A binder for this site, on a FAS1-like dehydratase domain-containing protein from Streptomyces, has to fit a chemically mixed surface. Helices bearing small alanines, larger hydrophobic side chains and a few charges lie beside strands rich in polar groups. Burying nonpolar surface is generally favorable, whereas burying a polar group without a partner is costly.

The target sequence: MTERPAPPPPAAPPTVLRCGPYALDRERIAAFAAALGDPHPAYTDPAAARALGHPDTLAPPTYLATLAAHAEDQLLGAWDDFTTDGAVHRSQSLRHARPAHAGDTLHATVRLAGATTLADRRLLTVECAFHDADGLWVATTTSSLLCPATAPRPGRRPLDPTGSEHP

The starting binder, a nanobody: QVQLVESGGGLVQPGGSLRLSCAASRSISSFFFIGWYRQAPGKERESVASHLVYGGAIYADSVKGRFTISRDNAKNTVYLQMNSLKPEDTAVYYCTTYDRSTGELSWGQGTQVTVSS

Computed backbone of the complex, before any changes:
């Protein structure tokens, strides 16, 4: 027998992570909407948002996507066999029970829902579910990313104190 | 923290063209969006063009059909092609992106564009 079975790795990197809380406020929402070039008055004027039946200024769906991107980065950063640097962002979708608004505090549950290995690439599906302070579901994003693979650090897939492995 | 450096500004006659570049200190494929803003003397900054990482571009009405935003991920560079320039386009142009590490907008130093006969 030329090769011994490797011992089981220690706990694998998480496939689910809780991120946040993300506190939404009027000033950051308005600055983001202005930066994006989306002038919808419900993003900047609470009276306009209330006229549409919402408690306060709305976060654009793209603002939630930025929070999802932050949460995705936290989850995927625990894995060392690929990198989000140089990733191709293939698609993102959003579904929601309601729009998020200023005054929300959102808790994210981000999950690596799928991973396919292709040579020097990883095709990832990542879901990020947002719940409010009362635990009610607000929105879920689903992202598809194609990431460059990296050589795993020698040893094992979470942090491993053993050195490089060479053939 | 990402560093953004704009270049390509200059003096051009009305009807002329310029191409602005924004070089990033790390991969632009991870940025949520990349945008161009401009600020004329005595005016507030205004959005010119934005490109989302998942596709799509947003242009200010005043530049639609004249300006095109694009990116080259291999060079970590974003471009703003500006055609049919008008005196009203005179401003300092800034590149901006959403910086994941701080959760805030990151801005470059700006490049001057002057459209004058």
């Amino acid at each position: 027998m030329t090769e011994r079975p490797a011992p089981p790795p220690p706990a694998a990197p998480p496939t689910v992570l809780r991120c946040g809380p993300y506190a939404l406020d009027r000033e950051r929402i308005a600055a983001f909407a202005a930066a994006l070039g989306d002038p919808h008055p419900a993003y900047t004027d609470p009276a306009a948002a209330r006229a549409l039946g919402h408690p306060d200024t709305l976060a654009p769906p793209t603002y939630l996507a930025t929070l999802a991107a932050h949460a995705e980065d936290q989850l995927l950063g625990a894995w060392d066999d690929f990198t989000t640097d140089g990733a191709v962002h293939r698609s993102q979708s959003l579904r929601h029970a309601r729009p998020a608004h200023a005054g929300d505090t959102l808790h994210a549950t981000v999950r690596l829902a799928g991973a396919t290995t292709l040579a020097d690439r990883r095709l990832l599906t990542v879901e990020c579910a947002f719940h409010d302070a009362d635990g009610l579901w607000v929105a879920t994003t689903t992202s598809s990313l194609l990431c460059p693979a990296t050589a795993p650090r020698p040893g094992r897939r979470p942090l491993d104190p053993t050195g490089s492995e060479h053939p | 923290q990402v560093q953004l450096v704009e270049s390509g500004g200059g003096l051009v006659q009305p009807g002329g063209s310029l191409r602005l570049s924004c070089a990033a200190s790390r991969s632009i494929s991870s940025f949520f969006f990349i945008g161009w803003y401009r600020q004329a003397p005595g005016k507030e900054r205004e959005s010119v063009a934005s490109h989302l990482v998942y596709g799509g571009a947003i242009y200010a009405d005043s530049v639609k059909g004249r300006f095109t935003i694009s990116r080259d991920n291999a060079k970590n560079t974003v471009y703003l092609q500006m055609n049919s320039l008008k005196p009203e386009d005179t401003a300092v142009y800034y590149c901006t992106t959403y910086d994941r590490s701080t959760g805030e907008l990151s801005w470059g130093q700006g490049t001057q564009v002057t459209v004058s006969s």

Residues are numbered sequentially along each chain, without an antibody numbering scheme. All structures and outcomes here are computed predictions, untested by experiment. Each design is made from, and compared with, the best one so far, called the parent sequence.

The first replacement is tyrosine 98 to leucine, in the binder's CDR3 loop. The starting binder has no reliable docked position, so the tyrosine has no known partners. Predicted binding is reduced. The variant does not settle on the target either, leaving no contacts to explain the difference.

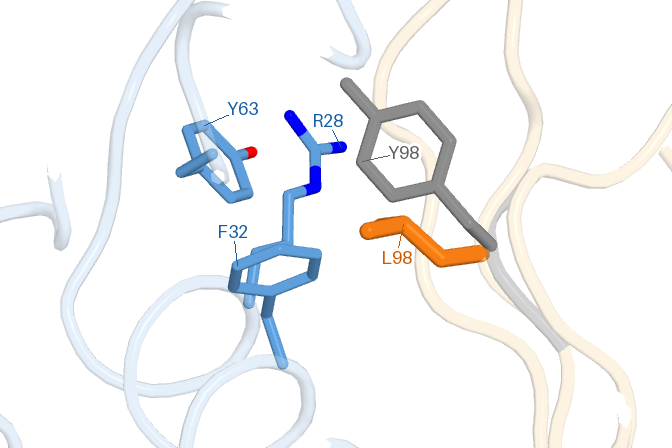
Tyrosine 98 to leucine, superimposed near target Arg28, Phe32 and Tyr63, with the old side chain gray, the new one orange and target residues blue. Dashes in these pictures mark polar contacts in a single prediction; the text goes by what most predictions agree on, which may be fewer bonds.

Further along CDR3, the next design changes leucine 105 to tyrosine, again with no dependable contacts beforehand. It is predicted to bind worse. Its placement remains uncertain, so the effect of the larger, more polar side chain cannot be traced.

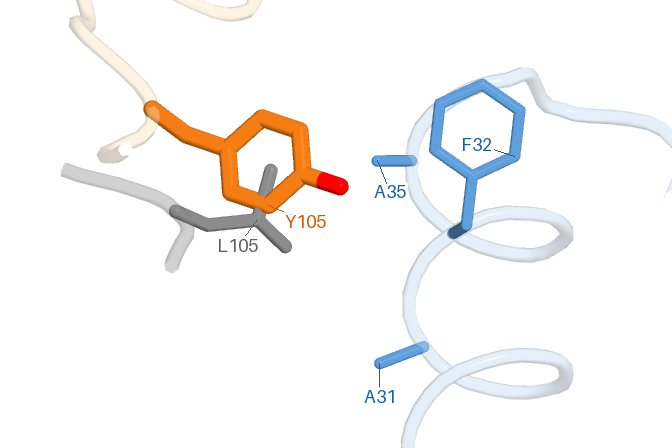
Leucine 105 to tyrosine, with target Ala31, Phe32 and Ala35.

Arginine 100 to alanine shortens a CDR3 side chain whose partners are likewise unknown. Predicted binding is greatly improved. The binder now takes up a defined position, with Ala100 against target His70. A long, charged arginine may have obstructed the loop's approach, where a methyl group fits easily. This design becomes the parent sequence.

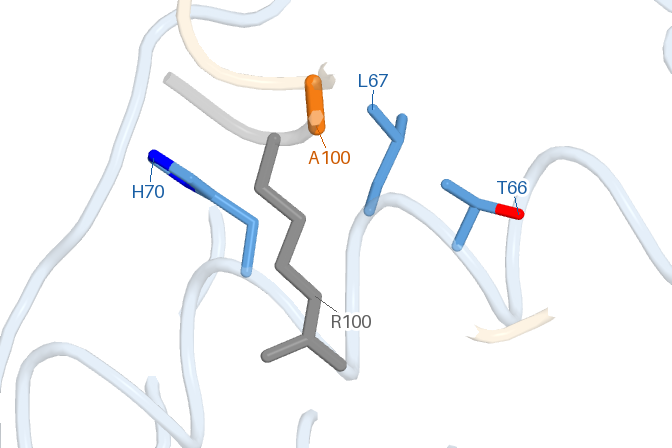
Arginine 100 to alanine, superimposed near target Thr66, Leu67 and His70.

Binder Leu105 now rests on target Ala31 and Ala35. Changing leucine 105 to valine gives a design predicted to bind much worse, with no reliable placement. Valine is also hydrophobic, but it is shorter and branches near the backbone, so it probably cannot reach these small helix residues.

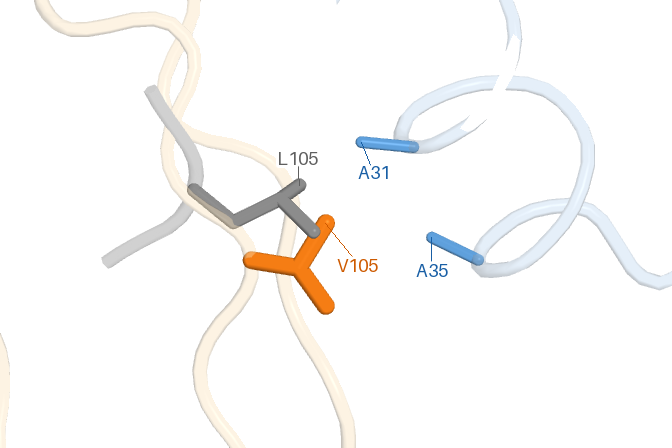
Leucine 105 to valine, with target Ala31 and Ala35.

In CDR2, binder Val53 lies against target His89. With valine 53 to glutamate, predicted binding is sharply reduced and the docked position becomes uncertain. A negative charge may be unwelcome at the edge of this interface, with target Glu72 in the vicinity.

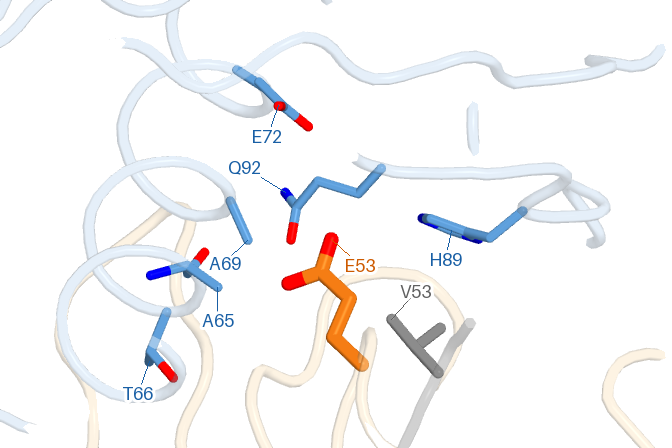
Valine 53 to glutamate, superimposed near target Glu72, His89 and Gln92.

Serine 101 to glycine removes a CDR3 side chain that only grazes target His70. The design is predicted to bind worse. Gly101 still brushes His70, and binder Ala100 gains contact with target Leu67, so the contacts do not account for the decline. Glycine may leave the loop too flexible.

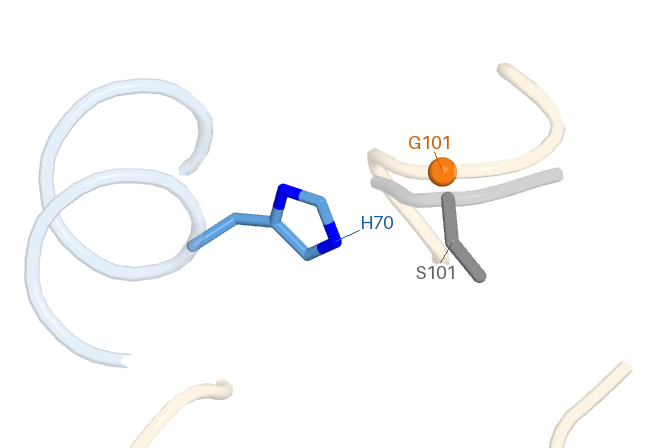
Serine 101 to glycine, with target His70.

The next replacement is tyrosine 54 to glutamine, in CDR2. The tyrosine lies across target His89, Ser91 and Gln92 and forms a hydrogen bond with target Ser143. Predicted binding is greatly reduced, and no dependable complex emerges. Glutamine can form hydrogen bonds, but it presumably cannot cover the strands as a flat ring does.

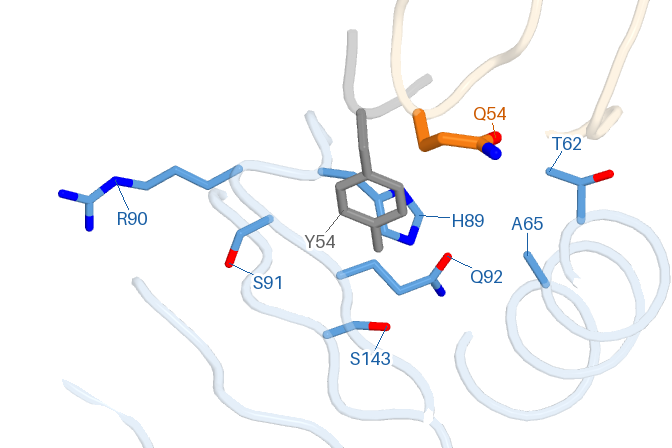
Tyrosine 54 to glutamine, with target His89, Ser91, Gln92 and Ser143.

In CDR1, binder Phe33 sits on a hydrophobic patch formed by target Phe32, Ala35 and Leu36. Phenylalanine 33 to aspartate is predicted to bind far worse, and the binder loses its defined position. A carboxylate here would likely shed water without finding a polar partner.

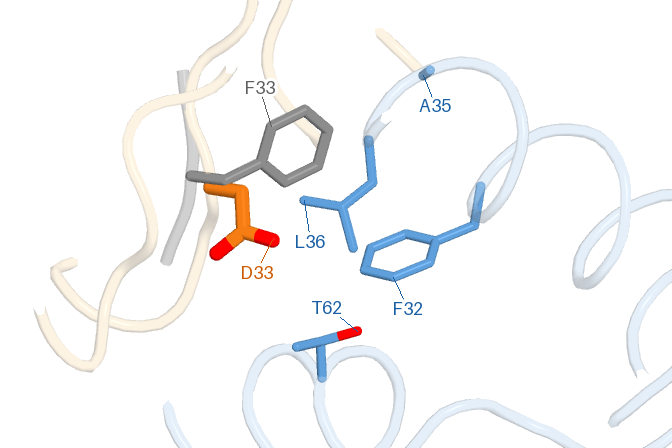
Phenylalanine 33 to aspartate, superimposed near target Phe32, Ala35 and Leu36.

Phenylalanine 33 to isoleucine offers the same patch an aliphatic side chain in place of the ring. Predicted binding is much improved. Ile33 touches the same target residues, but its surroundings adjust: binder Tyr98 gains contact with target Ala31 and Ala35, and framework Ser47 meets target Gly37. Meanwhile, binder Ser29 loses its hydrogen bonds to target Thr84 and His89, and binder Phe32 leaves target Thr62. The more compact isoleucine may let the binder seat better on the helix. The parent sequence now carries both Ile33 and Ala100.

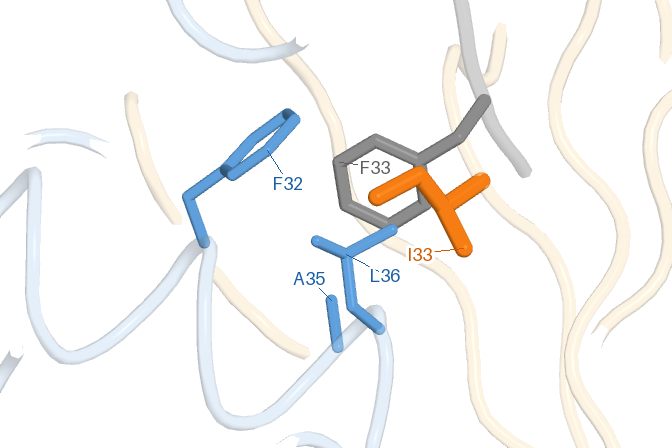
Phenylalanine 33 to isoleucine, with target Phe32, Ala35 and Leu36.

Tyrosine 98 to leucine returns in this new setting, where the tyrosine covers target Ala31, Phe32 and Ala35. The design is predicted to bind much worse. Leu98 retains only target Phe32, and the binder shifts. Its Phe31 picks up target Ala69, His70 and Asp73, while its Phe32 leaves target Ala65 and Thr66 and its Ile33 leaves target Ala35. The broad ring seems to help hold the whole interface in register.

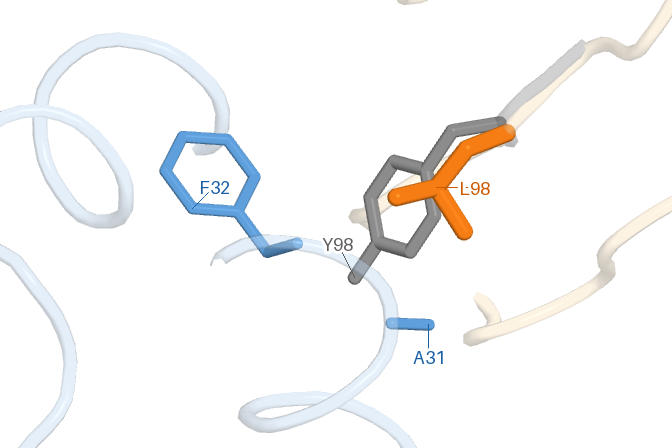
Tyrosine 98 to leucine, superimposed near target Ala31 and Phe32.

Leucine 105 to methionine alters a side chain that now contacts target Ala34 and Ala35. Predicted binding is essentially unchanged. Met105 keeps both partners, suggesting that either side chain has enough nonpolar reach. With no clear gain, the parent sequence retains leucine.

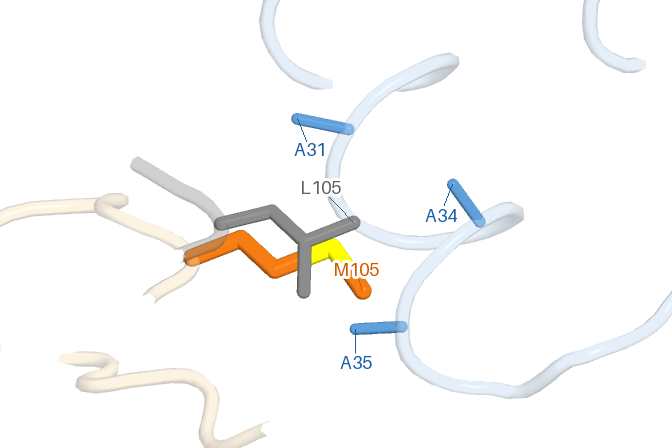
Leucine 105 to methionine, with target Ala31, Ala34 and Ala35.

Binder Tyr54 still spans target His89, Ser91 and Gln92 and bonds to target Ser143. On changing tyrosine 54 to aspartate, predicted binding falls steeply and the placement becomes unreliable. Since neutral glutamine also fares badly, loss of the ring is a likelier common cause than charge.

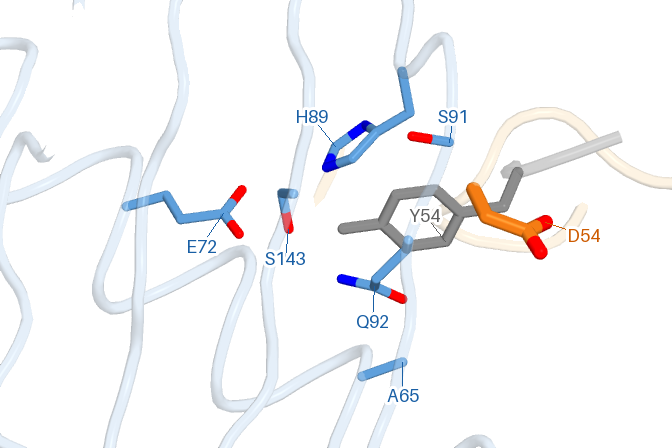
Tyrosine 54 to aspartate, with target His89, Ser91, Gln92 and Ser143.

Tyrosine 98 to valine puts a small, branched residue in place of the ring over target Ala31, Phe32 and Ala35. This design is predicted to bind far worse and has no settled position. Taken with the leucine results, it suggests that hydrophobicity alone is insufficient here.

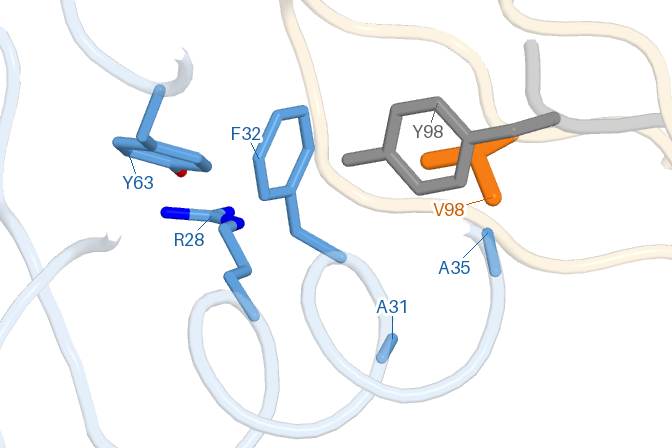
Tyrosine 98 to valine, with target Arg28, Ala31, Phe32, Ala35 and Tyr63.

Valine 53 to asparagine changes a residue that by now makes only glancing contact with target His89. Predicted binding stays about the same. Asn53 has no persistent partner, and binder Tyr54 loses its contact with target Ser91 and its hydrogen bond to Ser143, while the backbone of binder Ser101 gains a hydrogen bond to target Arg28. Polarity thus seems tolerable at position 53, pointing to charge or length as glutamate's problem, although that was tested in an earlier parent sequence. Valine is retained.

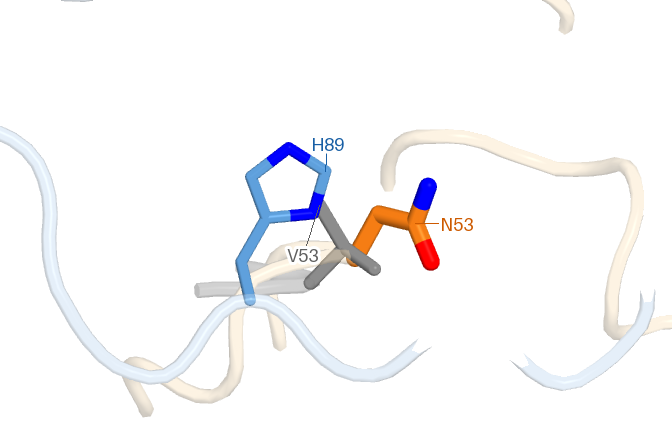
Valine 53 to asparagine, with target His89.

Leucine 105 to histidine brings a polar ring to the position that rests on target Ala34 and Ala35. Predicted binding is reduced. His105 makes no lasting contact, binder Ser47 parts from target Gly37, and binder Tyr54 loses its hydrogen bond to target Ser143. Like tyrosine, histidine may be too rigid and polar for this shallow alanine surface.

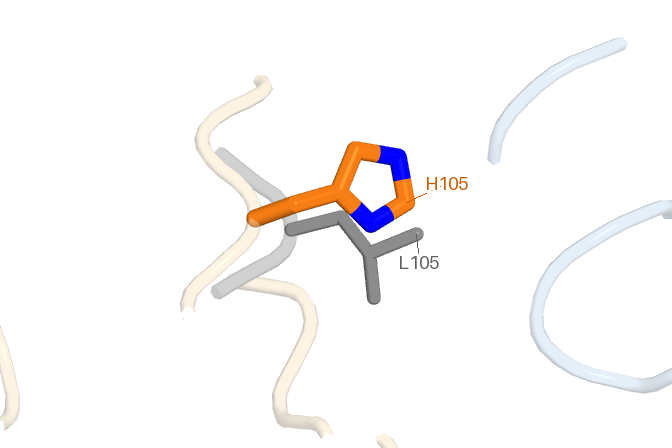
Leucine 105 to histidine, superimposed, with no target residue near enough to be drawn.

The best design overall carries arginine 100 to alanine and phenylalanine 33 to isoleucine. It is predicted to bind far better than the starting nanobody, though its interface is modelled with only moderate confidence.

Its sequence: QVQLVESGGGLVQPGGSLRLSCAASRSISSFFIIGWYRQAPGKERESVASHLVYGGAIYADSVKGRFTISRDNAKNTVYLQMNSLKPEDTAVYYCTTYDASTGELSWGQGTQVTVSS

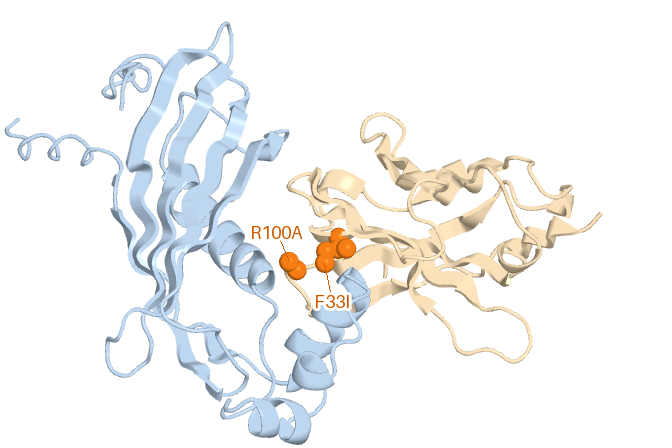
The final complex, with the target pale blue, the binder pale orange and the side chains that differ from the start as orange spheres.

The predictions favor a binder that covers the target's helical patch from Ala31 to Leu36 with well-fitted hydrophobic side chains. This means isoleucine at binder position 33, tyrosine at 98, and leucine or methionine at 105. They also favor a small residue at 100, where alanine ends up against target Thr66, and tyrosine at 54 to lie across the neighboring strands.

Other modelled contacts support this core, although no replacement tests them. Binder Phe32 meets target Phe32, Ala65 and Thr66, and binder Leu52 and Ile58 flank target Leu36. Binder Tyr37 and Ser50 form hydrogen bonds to the target backbone at Ala34 and Leu36, respectively, and the backbone of binder Thr102 bonds to target Arg28.

On the binder, the predictions argue against acidic residues at 33, 53 and 54, arginine at 100, glycine at 101, short side chains or polar rings at 105, and loss of the aromatic ring at 54 or 98.